# Substitutions in a nanobody against a STAS domain-containing protein from *Dactylosporangium*

## The chemical problem of the site

The target surface considered here is mostly helical and chemically mixed. Valine, leucine, isoleucine and alanine side chains form greasy patches, while arginines, a glutamine and an aspartate stand among them. A binder must bury hydrophobic surface without leaving the charged and polar groups unanswered. The binder is a nanobody, which meets this surface with its three CDR loops. All structures, contacts and outcomes described here are computed, inferred from modelled complexes and the confidence in their interfaces; nothing is measured.

Target sequence: MTAERAPQEPATPTAASPAGHVEVLVTERLDVASVRRCQAMLAHALSRHPARLIVDLSRCSGIDATGIGVLLDAHRALWRQGSRLTLRAVPPEVWRMFVLARVDHVFDVVAQESAAAVPPQAG

Starting nanobody sequence: QVQLQESGGGLVQAGGSLRLSCTASGRTFSINHMGWFRQAPGKEREFVATVSLFFDYADYADSVKGRFTISRDNAKNTVYLQMNSLKPEDTAVYYCAAYSFAVDYGPDEAKYWGQGTQVTVSS

The predicted pose of the binder on its target:
């Protein structure tokens, strides 16, 4: 499922609109070759001022230092808006790059949704 | 490859103001922050300020908060450092820096550097 970003018609904000979160599905590598597309996608999501931005990495095939830089940049931008970046379903190869770059503690990470999720054990 | 060109340095009396500029040229698609370091004689090069080139946030060293403002003009690939309420201890060579990835904004994380511009603040 792709992120809902239908900008067909600007809606007048309603008093009942909840603070929402925005979801973005990454379907390619996060690297120097895709950096402009990734920056634009994230900037568009941030412009909606979400309470939380969820970046789903389940289909992300890899990452390099530039891609990590894009995620760090978005994380810092959201923090300044009072919001949170959440990375969902981080593949093992992407997680390894986070560890090597020493940013594994920076991001809020959740597993792919599951009906029987077990909390991580204390380390 | 990215080249950085600084301008705007000079001599100014304490309490005065100065504006530095740095223009990036070349293959700028991979950098996502630009900013400033400074180095006084006999001291290590120290972080002054950065701004995200794609998102709306900036970071400052504690020593310059409230006195210095970094800004950008993406149409010109240029960042500016407005330096107000200058003190003799602000005397240094100011270097423009650009990043594609940074955790702590250390000098080793900057990928490109300008040649530096001298700022001298007299009492």
């Amino acid at each position: 499922m792709t992120a809902e970003r239908a900008p067909q018609e600007p809606a007048t904000p309603t008093a009942a609109s909840p603070a929402g979160h925005v979801e973005v599905l990454v379907t390619e590598r996060l690297d120097v070759a895709s950096v402009r597309r990734c920056q634009a996608m994230l900037a568009h999501a941030l412009s909606r001022h979400p309470a939380r931005l969820i970046v789903d990495l389940s289909r992300c095939s890899g990452i390099d230092a530039t891609g990590i830089g894009v995620l760090l940049d978005a994380h810092r931008a959201l923090w300044r808006q009072g919001s949170r970046l959440t990375l969902r379903a981080v593949p093992p190869e992407v997680w390894r790059m986070f560890v090597l770059a020493r940013v594994d503690h920076v991001f809020d990470v959740v597993a792919q949704e599951s009906a029987a999720a077990v909390p991580p054990q204390a380390g | 490859q990215v080249q950085l060109q600084e301008s705007g340095g000079g001599l100014v009396q304490a309490g005065g103001s100065l504006r530095l500029s740095c223009t990036a040229s070349g293959r700028t698609f991979s950098i996502n922050h630009m900013g400033w370091f400074r180095q006084a004689p006999g001291k290590e090069r120290e972080f002054v300020a950065t701004v995200s080139l794609f998102f709306d946030y900036a970071d400052y060293a504690d020593s310059v908060k409230g006195r210095f403002t970094i800004s950008r003009d993406n149409a010109k690939n240029t960042v500016y450092l407005q330096m107000n309420s200058l003190k003799p201890e602000d005397t240094a060579v100011y270097y423009c820096a650009a990043y594609s990835f940074a955790v702590d904004y250390g000098p080793d994380e900057a990928k490109y550097w300008g040649q530096g511009t001298q700022v001298t603040v007299s009492s």

Residues are numbered sequentially along each chain, not by an antibody scheme. In the starting model, nanobody F55 (CDR2) sits in a pocket lined by target L42, A43, L46, D73, A74 and A77, and F101 (CDR3) packs on I68, L72, A101 and V103. Around them, S52 and Y57 hydrogen-bond to D73, D59 forms a salt bridge with R80, and the backbones of A102 and V103 hydrogen-bond to R76. Each mutant below is compared with the parent sequence, the best design up to that point.

## A102→S

The substitution A102→S, in CDR3, is predicted to weaken binding greatly. In the parent sequence, the backbone of A102 hydrogen-bonds to target R76. The mutant yields no reliable model of the complex, so its contacts cannot explain the loss. Serine is only slightly larger than alanine but polar, and this position may tolerate little change. A102 stays.

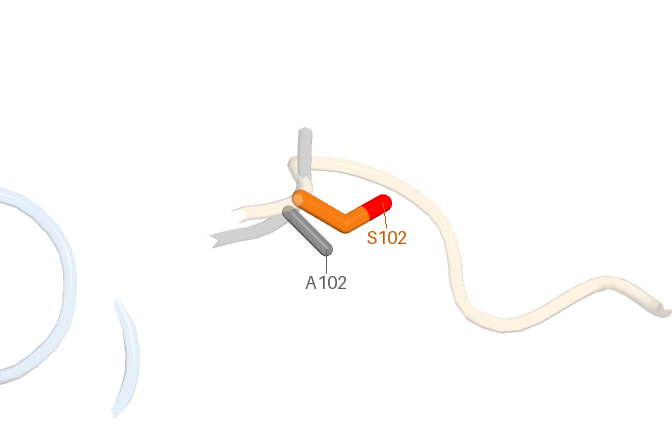
Close-up of A102→S, with the old side chain in gray and the new one in orange; no target residue (blue) is close enough to be drawn. Here and below, any dashes link polar atoms that lie close in one sampled model; some don't hold up in repeat predictions, and the text doesn't count them.

## F54→T

The substitution F54→T, in CDR2, scores above the parent sequence. F54 lies against target Q39 without hydrogen-bonding to it; T54 still touches Q39 and adds a hydrogen bond. A plausible reason is that a small polar side chain suits the polar glutamine better than an aromatic ring does. T54 is carried forward.

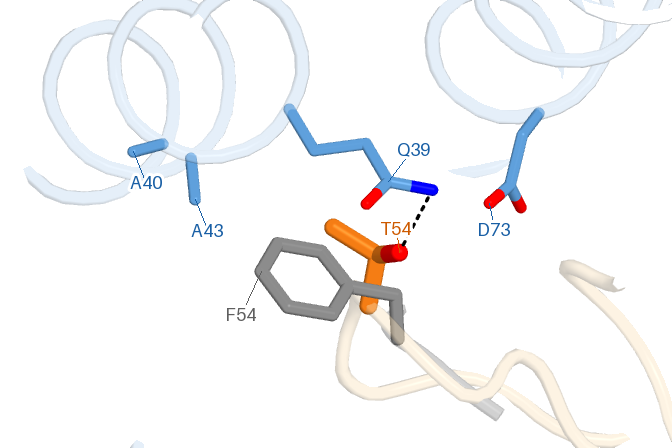
Close-up of F54→T beside target residues Q39, A40, A43 and D73.

## T54→L

With the substitution T54→L, predicted affinity is far lower. L54 contacts Q39 and V70, and its backbone hydrogen-bonds to Q39, but the side chain can no longer do so. Elsewhere, F29 loses its packing on R36, N32 its hydrogen bond to the backbone of G69, and H33 its packing on D73, while Y105 gains a hydrogen bond to D73. Like the original phenylalanine, leucine offers Q39 no polar side chain, which probably contributes. T54 is retained.

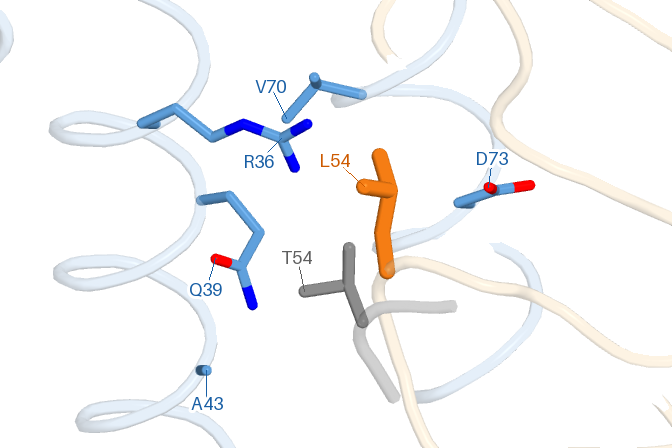
Close-up of T54→L beside target residues R36, Q39, A43, V70 and D73.

## D56→L

The substitution D56→L, also in CDR2, is predicted to bind more weakly. Neither D56 nor L56 makes a lasting contact with the target, so the interface does not account for the drop. Exchanging a charged side chain for a greasy one at a position that buries nothing against the target may simply carry a cost. D56 remains.

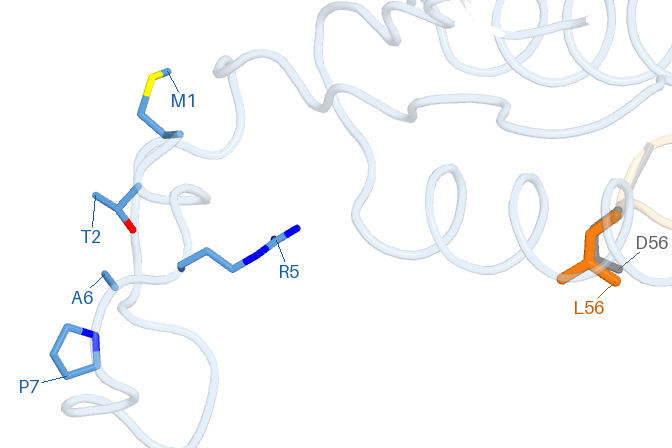
Close-up of D56→L, with target residues M1, T2, R5, A6 and P7 drawn.

## V103→L

The substitution V103→L, in CDR3, is predicted to strengthen binding. The backbone hydrogen bond from this position to target R76 is kept, and the leucine side chain also packs on R102. Leucine's slightly larger aliphatic side chain probably lets it reach this extra surface. L103 joins T54 in the parent sequence.

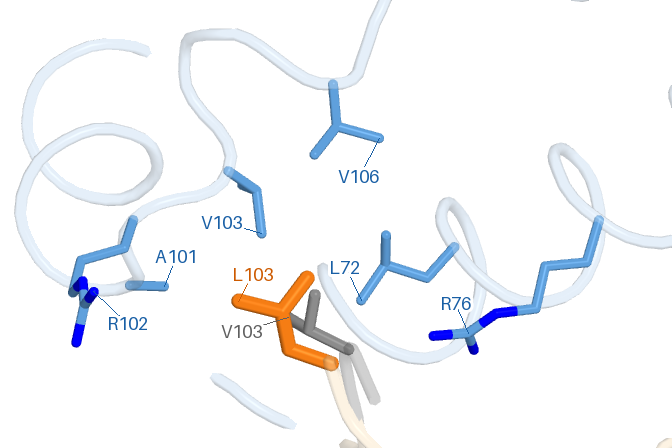
Close-up of V103→L beside target residues L72, R76, A101, R102, V103 and V106.

## L103→Y

The substitution L103→Y scores far below the parent sequence. Y103 keeps the backbone hydrogen bond to R76 but trades packing on target R102 for packing on target V103, and H33 loses its contact with D73. Leucine and valine both fare better here, so the bulk of the aromatic ring may be the difficulty. L103 stays.

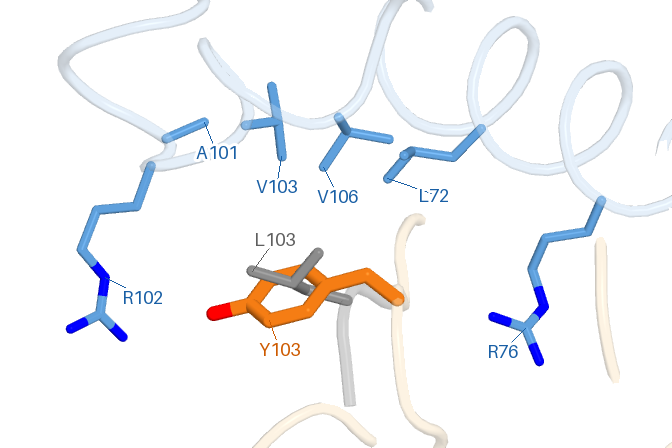
Close-up of L103→Y beside target residues L72, R76, A101, R102, V103 and V106.

## A102→P

With the substitution A102→P, predicted affinity falls sharply. The backbone hydrogen bond to R76 disappears, leaving only a marginal contact. F101 next door gives up I68, L72 and A101 and turns to V35, while N32 gains hydrogen bonds to Q39 and D73. Proline's rigid ring restricts the backbone, which may be what disturbs this part of CDR3. The new polar contacts do not compensate, and A102 is kept.

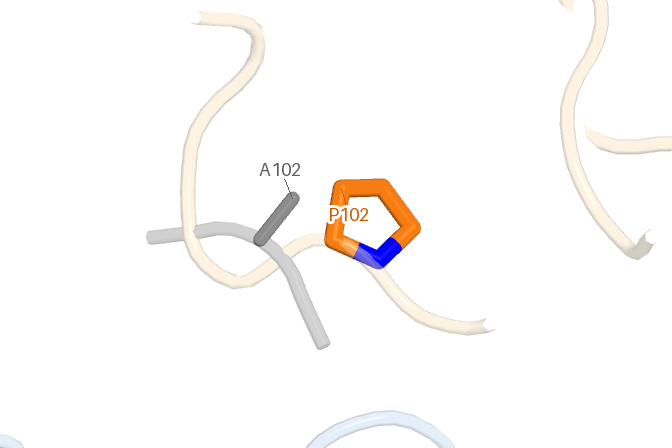
Close-up of A102→P; no target residue is close enough to be drawn.

## D104→F

The substitution D104→F, in CDR3, is predicted to bind much more weakly. D104 has no lasting contact with the target, and F104 only grazes R76. Y105 gains a hydrogen bond to R76, but H33 loses its packing on D73. These modest shifts do not fully explain so large a drop; replacing a charged residue with a large hydrophobic one may be unfavorable in itself. D104 remains.

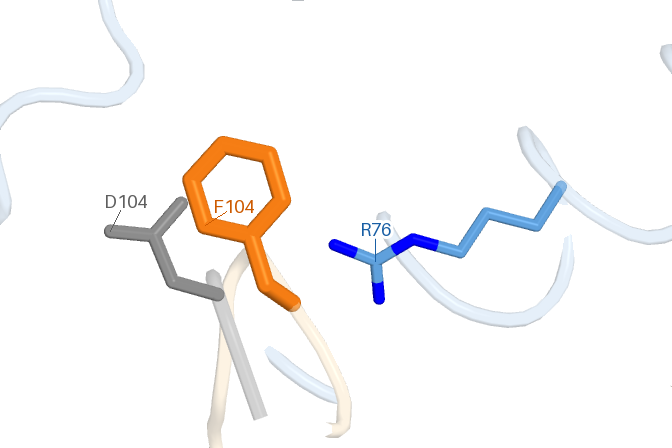
Close-up of D104→F beside target residue R76.

## Y99→F

The substitution Y99→F leaves predicted affinity essentially unchanged. This CDR3 residue makes no lasting contact with the target in either form. The two side chains differ only by a hydroxyl group, which seems to matter little here. Y99 is retained.

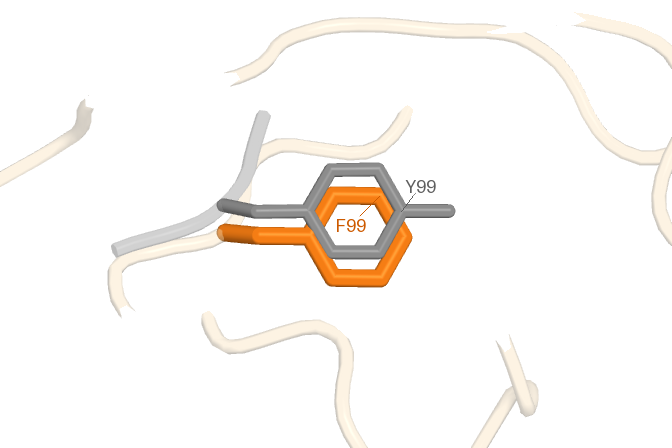
Close-up of Y99→F; no target residue is close enough to be drawn.

## I31→V

The substitution I31→V, in CDR1, scores level with the parent sequence. I31 has only a fleeting contact with Q39, and V31 has none that lasts. Both are aliphatic and close in size, so a small effect is unsurprising. I31 stays.

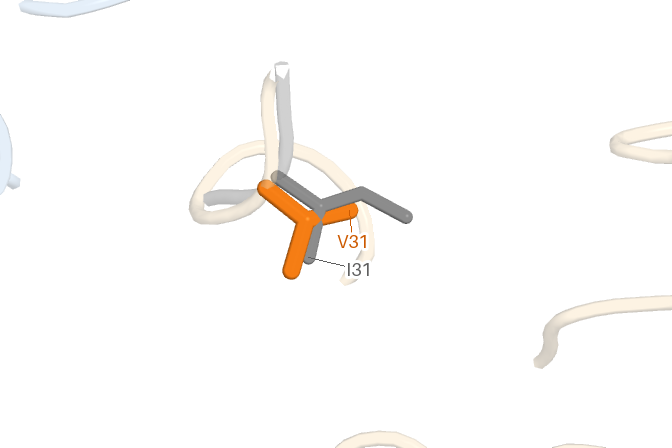
Close-up of I31→V; no target residue is close enough to be drawn.

## F55→T

The substitution F55→T, in CDR2, is predicted to weaken binding severely. In the parent sequence, F55 fills the space between L42, A43, L46, D73, A74 and A77. The mutant gives no trustworthy complex from which to read new contacts. Threonine is much smaller and more polar, so it probably cannot replace the hydrophobic surface the ring buries. F55 is kept.

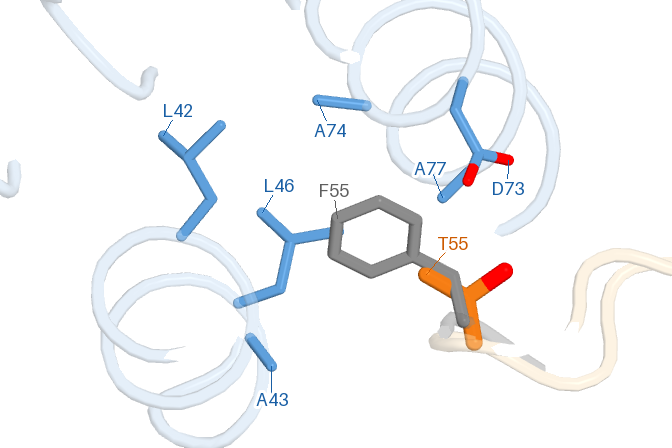
Close-up of F55→T, with the mutant laid onto the parent's pose, beside target residues L42, A43, L46, D73, A74 and A77.

## F29→S

The substitution F29→S, in CDR1, has almost no effect on predicted affinity. F29 packs on target V32 and R36; S29 keeps the contact with R36 and loses the one with V32. The aromatic ring therefore appears to contribute little at this edge of the interface. F29 remains.

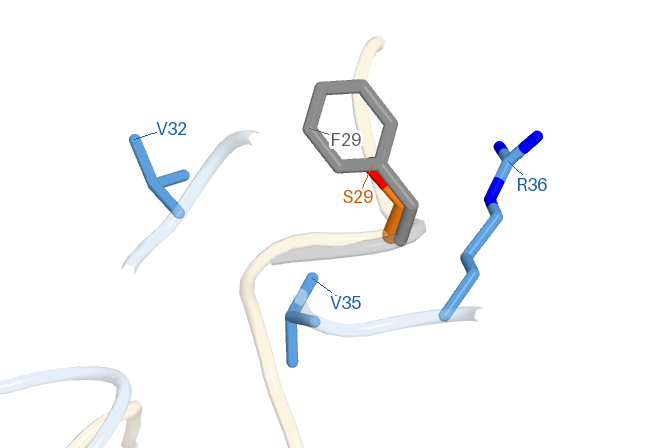
Close-up of F29→S beside target residues V32, V35 and R36.

## Y105→G

With the substitution Y105→G, in CDR3, predicted affinity is far lower. Y105 packs on R76 in the parent sequence, whereas the mutant has no dependable pose. Glycine has no side chain with which to cover the arginine, and that is the likeliest reason for the loss. Y105 stays.

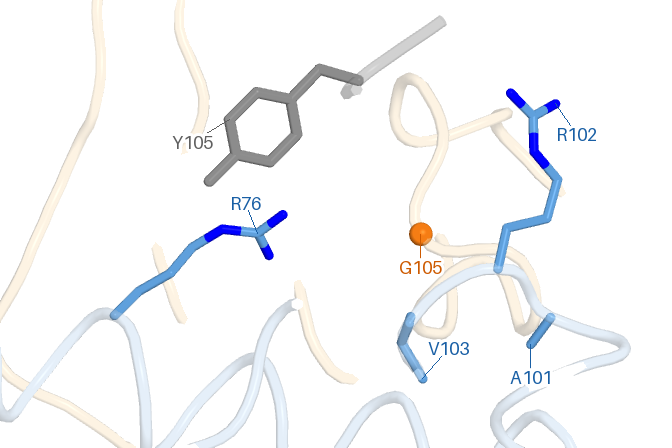
Close-up of Y105→G, with the mutant laid onto the parent's pose, beside target residues R76, A101, R102 and V103.

## A58→Y

The substitution A58→Y, in CDR2, scores far below the parent sequence. A58 lies at the margin of R80, and Y58 gains a backbone hydrogen bond to it. Its neighbors lose more: Y57 gives up both its hydrogen bond to and packing on D73, and D59 loses its salt bridge with R80. New hydrogen bonds from N32 to the backbone of T66 and from Y105 to R76 do not make up for this. The bulk of tyrosine probably displaces the adjacent residues. A58 is retained.

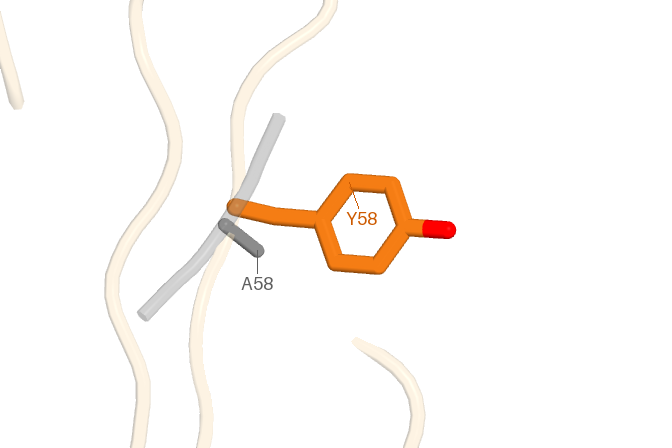
Close-up of A58→Y; no target residue is close enough to be drawn.

## S30→G

The substitution S30→G, in CDR1, is predicted to bind about as tightly as the parent sequence. S30 lightly touches V32 and T66, and G30 lightly touches V35 and T66. With so little contact in either form, the serine side chain seems dispensable. S30 stays.

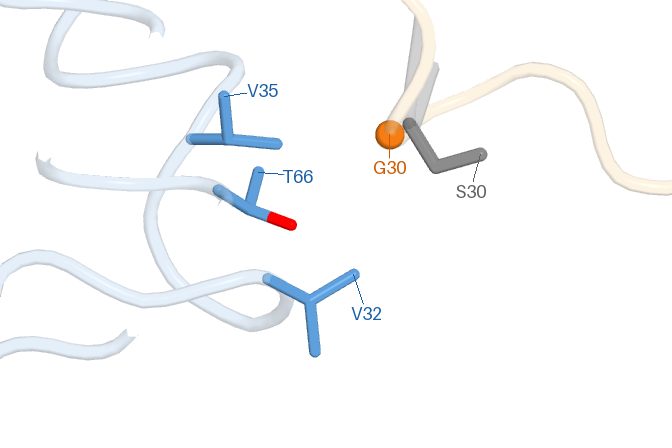
Close-up of S30→G beside target residues V32, V35 and T66.

## S52→F

The substitution S52→F, in CDR2, is predicted to weaken binding greatly. S52 hydrogen-bonds to D73, and the mutant offers no convincing pose. Phenylalanine is far larger and cannot form that side-chain hydrogen bond, so it likely suits the acidic residue poorly. S52 is kept.

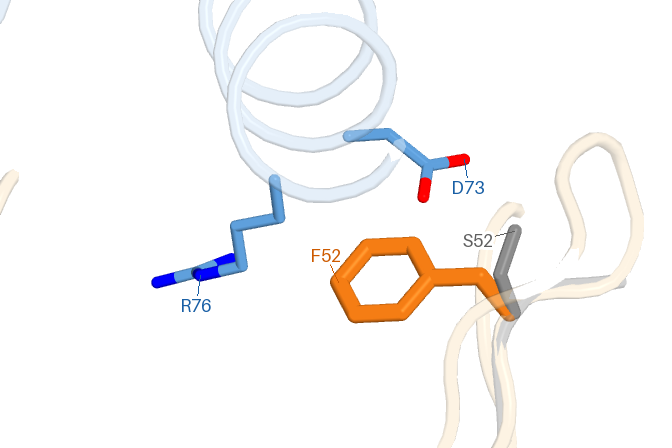
Close-up of S52→F, with the mutant laid onto the parent's pose, beside target residues D73 and R76.

## N32→A

The substitution N32→A, in CDR1, causes a steep drop in predicted affinity. N32 makes only light contacts with Q39, T66, G69, V70 and D73, and A32 keeps just a trace of the one with D73. The wider interface shifts as well: S52 loses its hydrogen bond to D73, and F101 moves from I68 and L72 to G69 and V70. Losing the polar amide probably matters, although its direct contacts are slight. N32 remains.

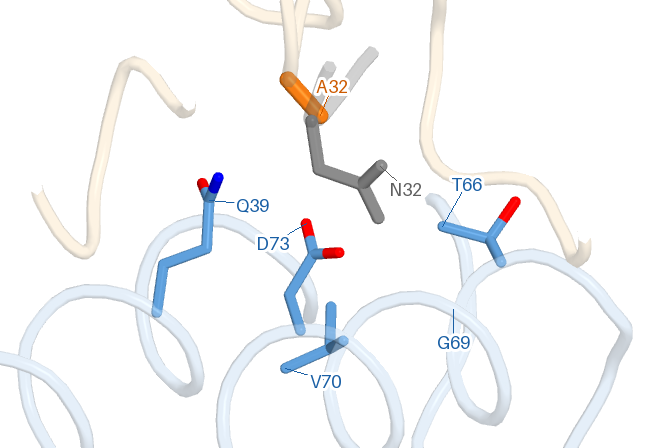
Close-up of N32→A beside target residues Q39, T66, G69, V70 and D73.

## The best design

The best design carries F54→T and V103→L together and is predicted to bind more tightly than the starting nanobody.

Best nanobody sequence: QVQLQESGGGLVQAGGSLRLSCTASGRTFSINHMGWFRQAPGKEREFVATVSLTFDYADYADSVKGRFTISRDNAKNTVYLQMNSLKPEDTAVYYCAAYSFALDYGPDEAKYWGQGTQVTVSS

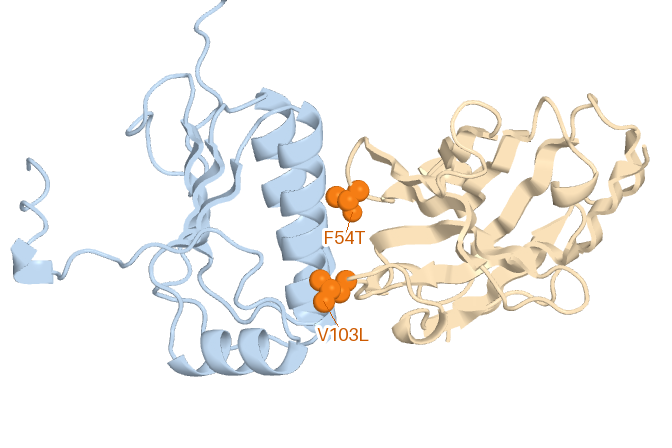
The whole complex, with the target in pale blue, the nanobody in pale orange and the side chains that differ from the start as orange spheres.

## What this target wants from a binder

The predictions favor a binder that pairs hydrophobic burial with well-placed polar groups. At position 55, a large aromatic side chain fills the pocket around L42, L46 and A77, and threonine is a poor replacement. F101 appears to play a similar part against I68 and L72, though it is never substituted itself. Facing D73, position 52 favors a small polar serine over phenylalanine. Facing Q39, position 54 favors threonine over both phenylalanine and leucine.

Around R76, the predictions favor alanine at 102, with neither serine nor proline accepted, and tyrosine rather than glycine at 105. Position 103 prefers leucine to valine, and either to tyrosine. N32 is worth keeping despite its light contacts, and A58 is best left small so that Y57 and D59 can reach D73 and R80.

Hydrophobic replacements are best avoided at D56 and D104, although the contacts do not show clearly why. Positions 29, 30, 31 and 99 tolerate the single changes tried, which makes them more promising places for variation than for gains in predicted affinity.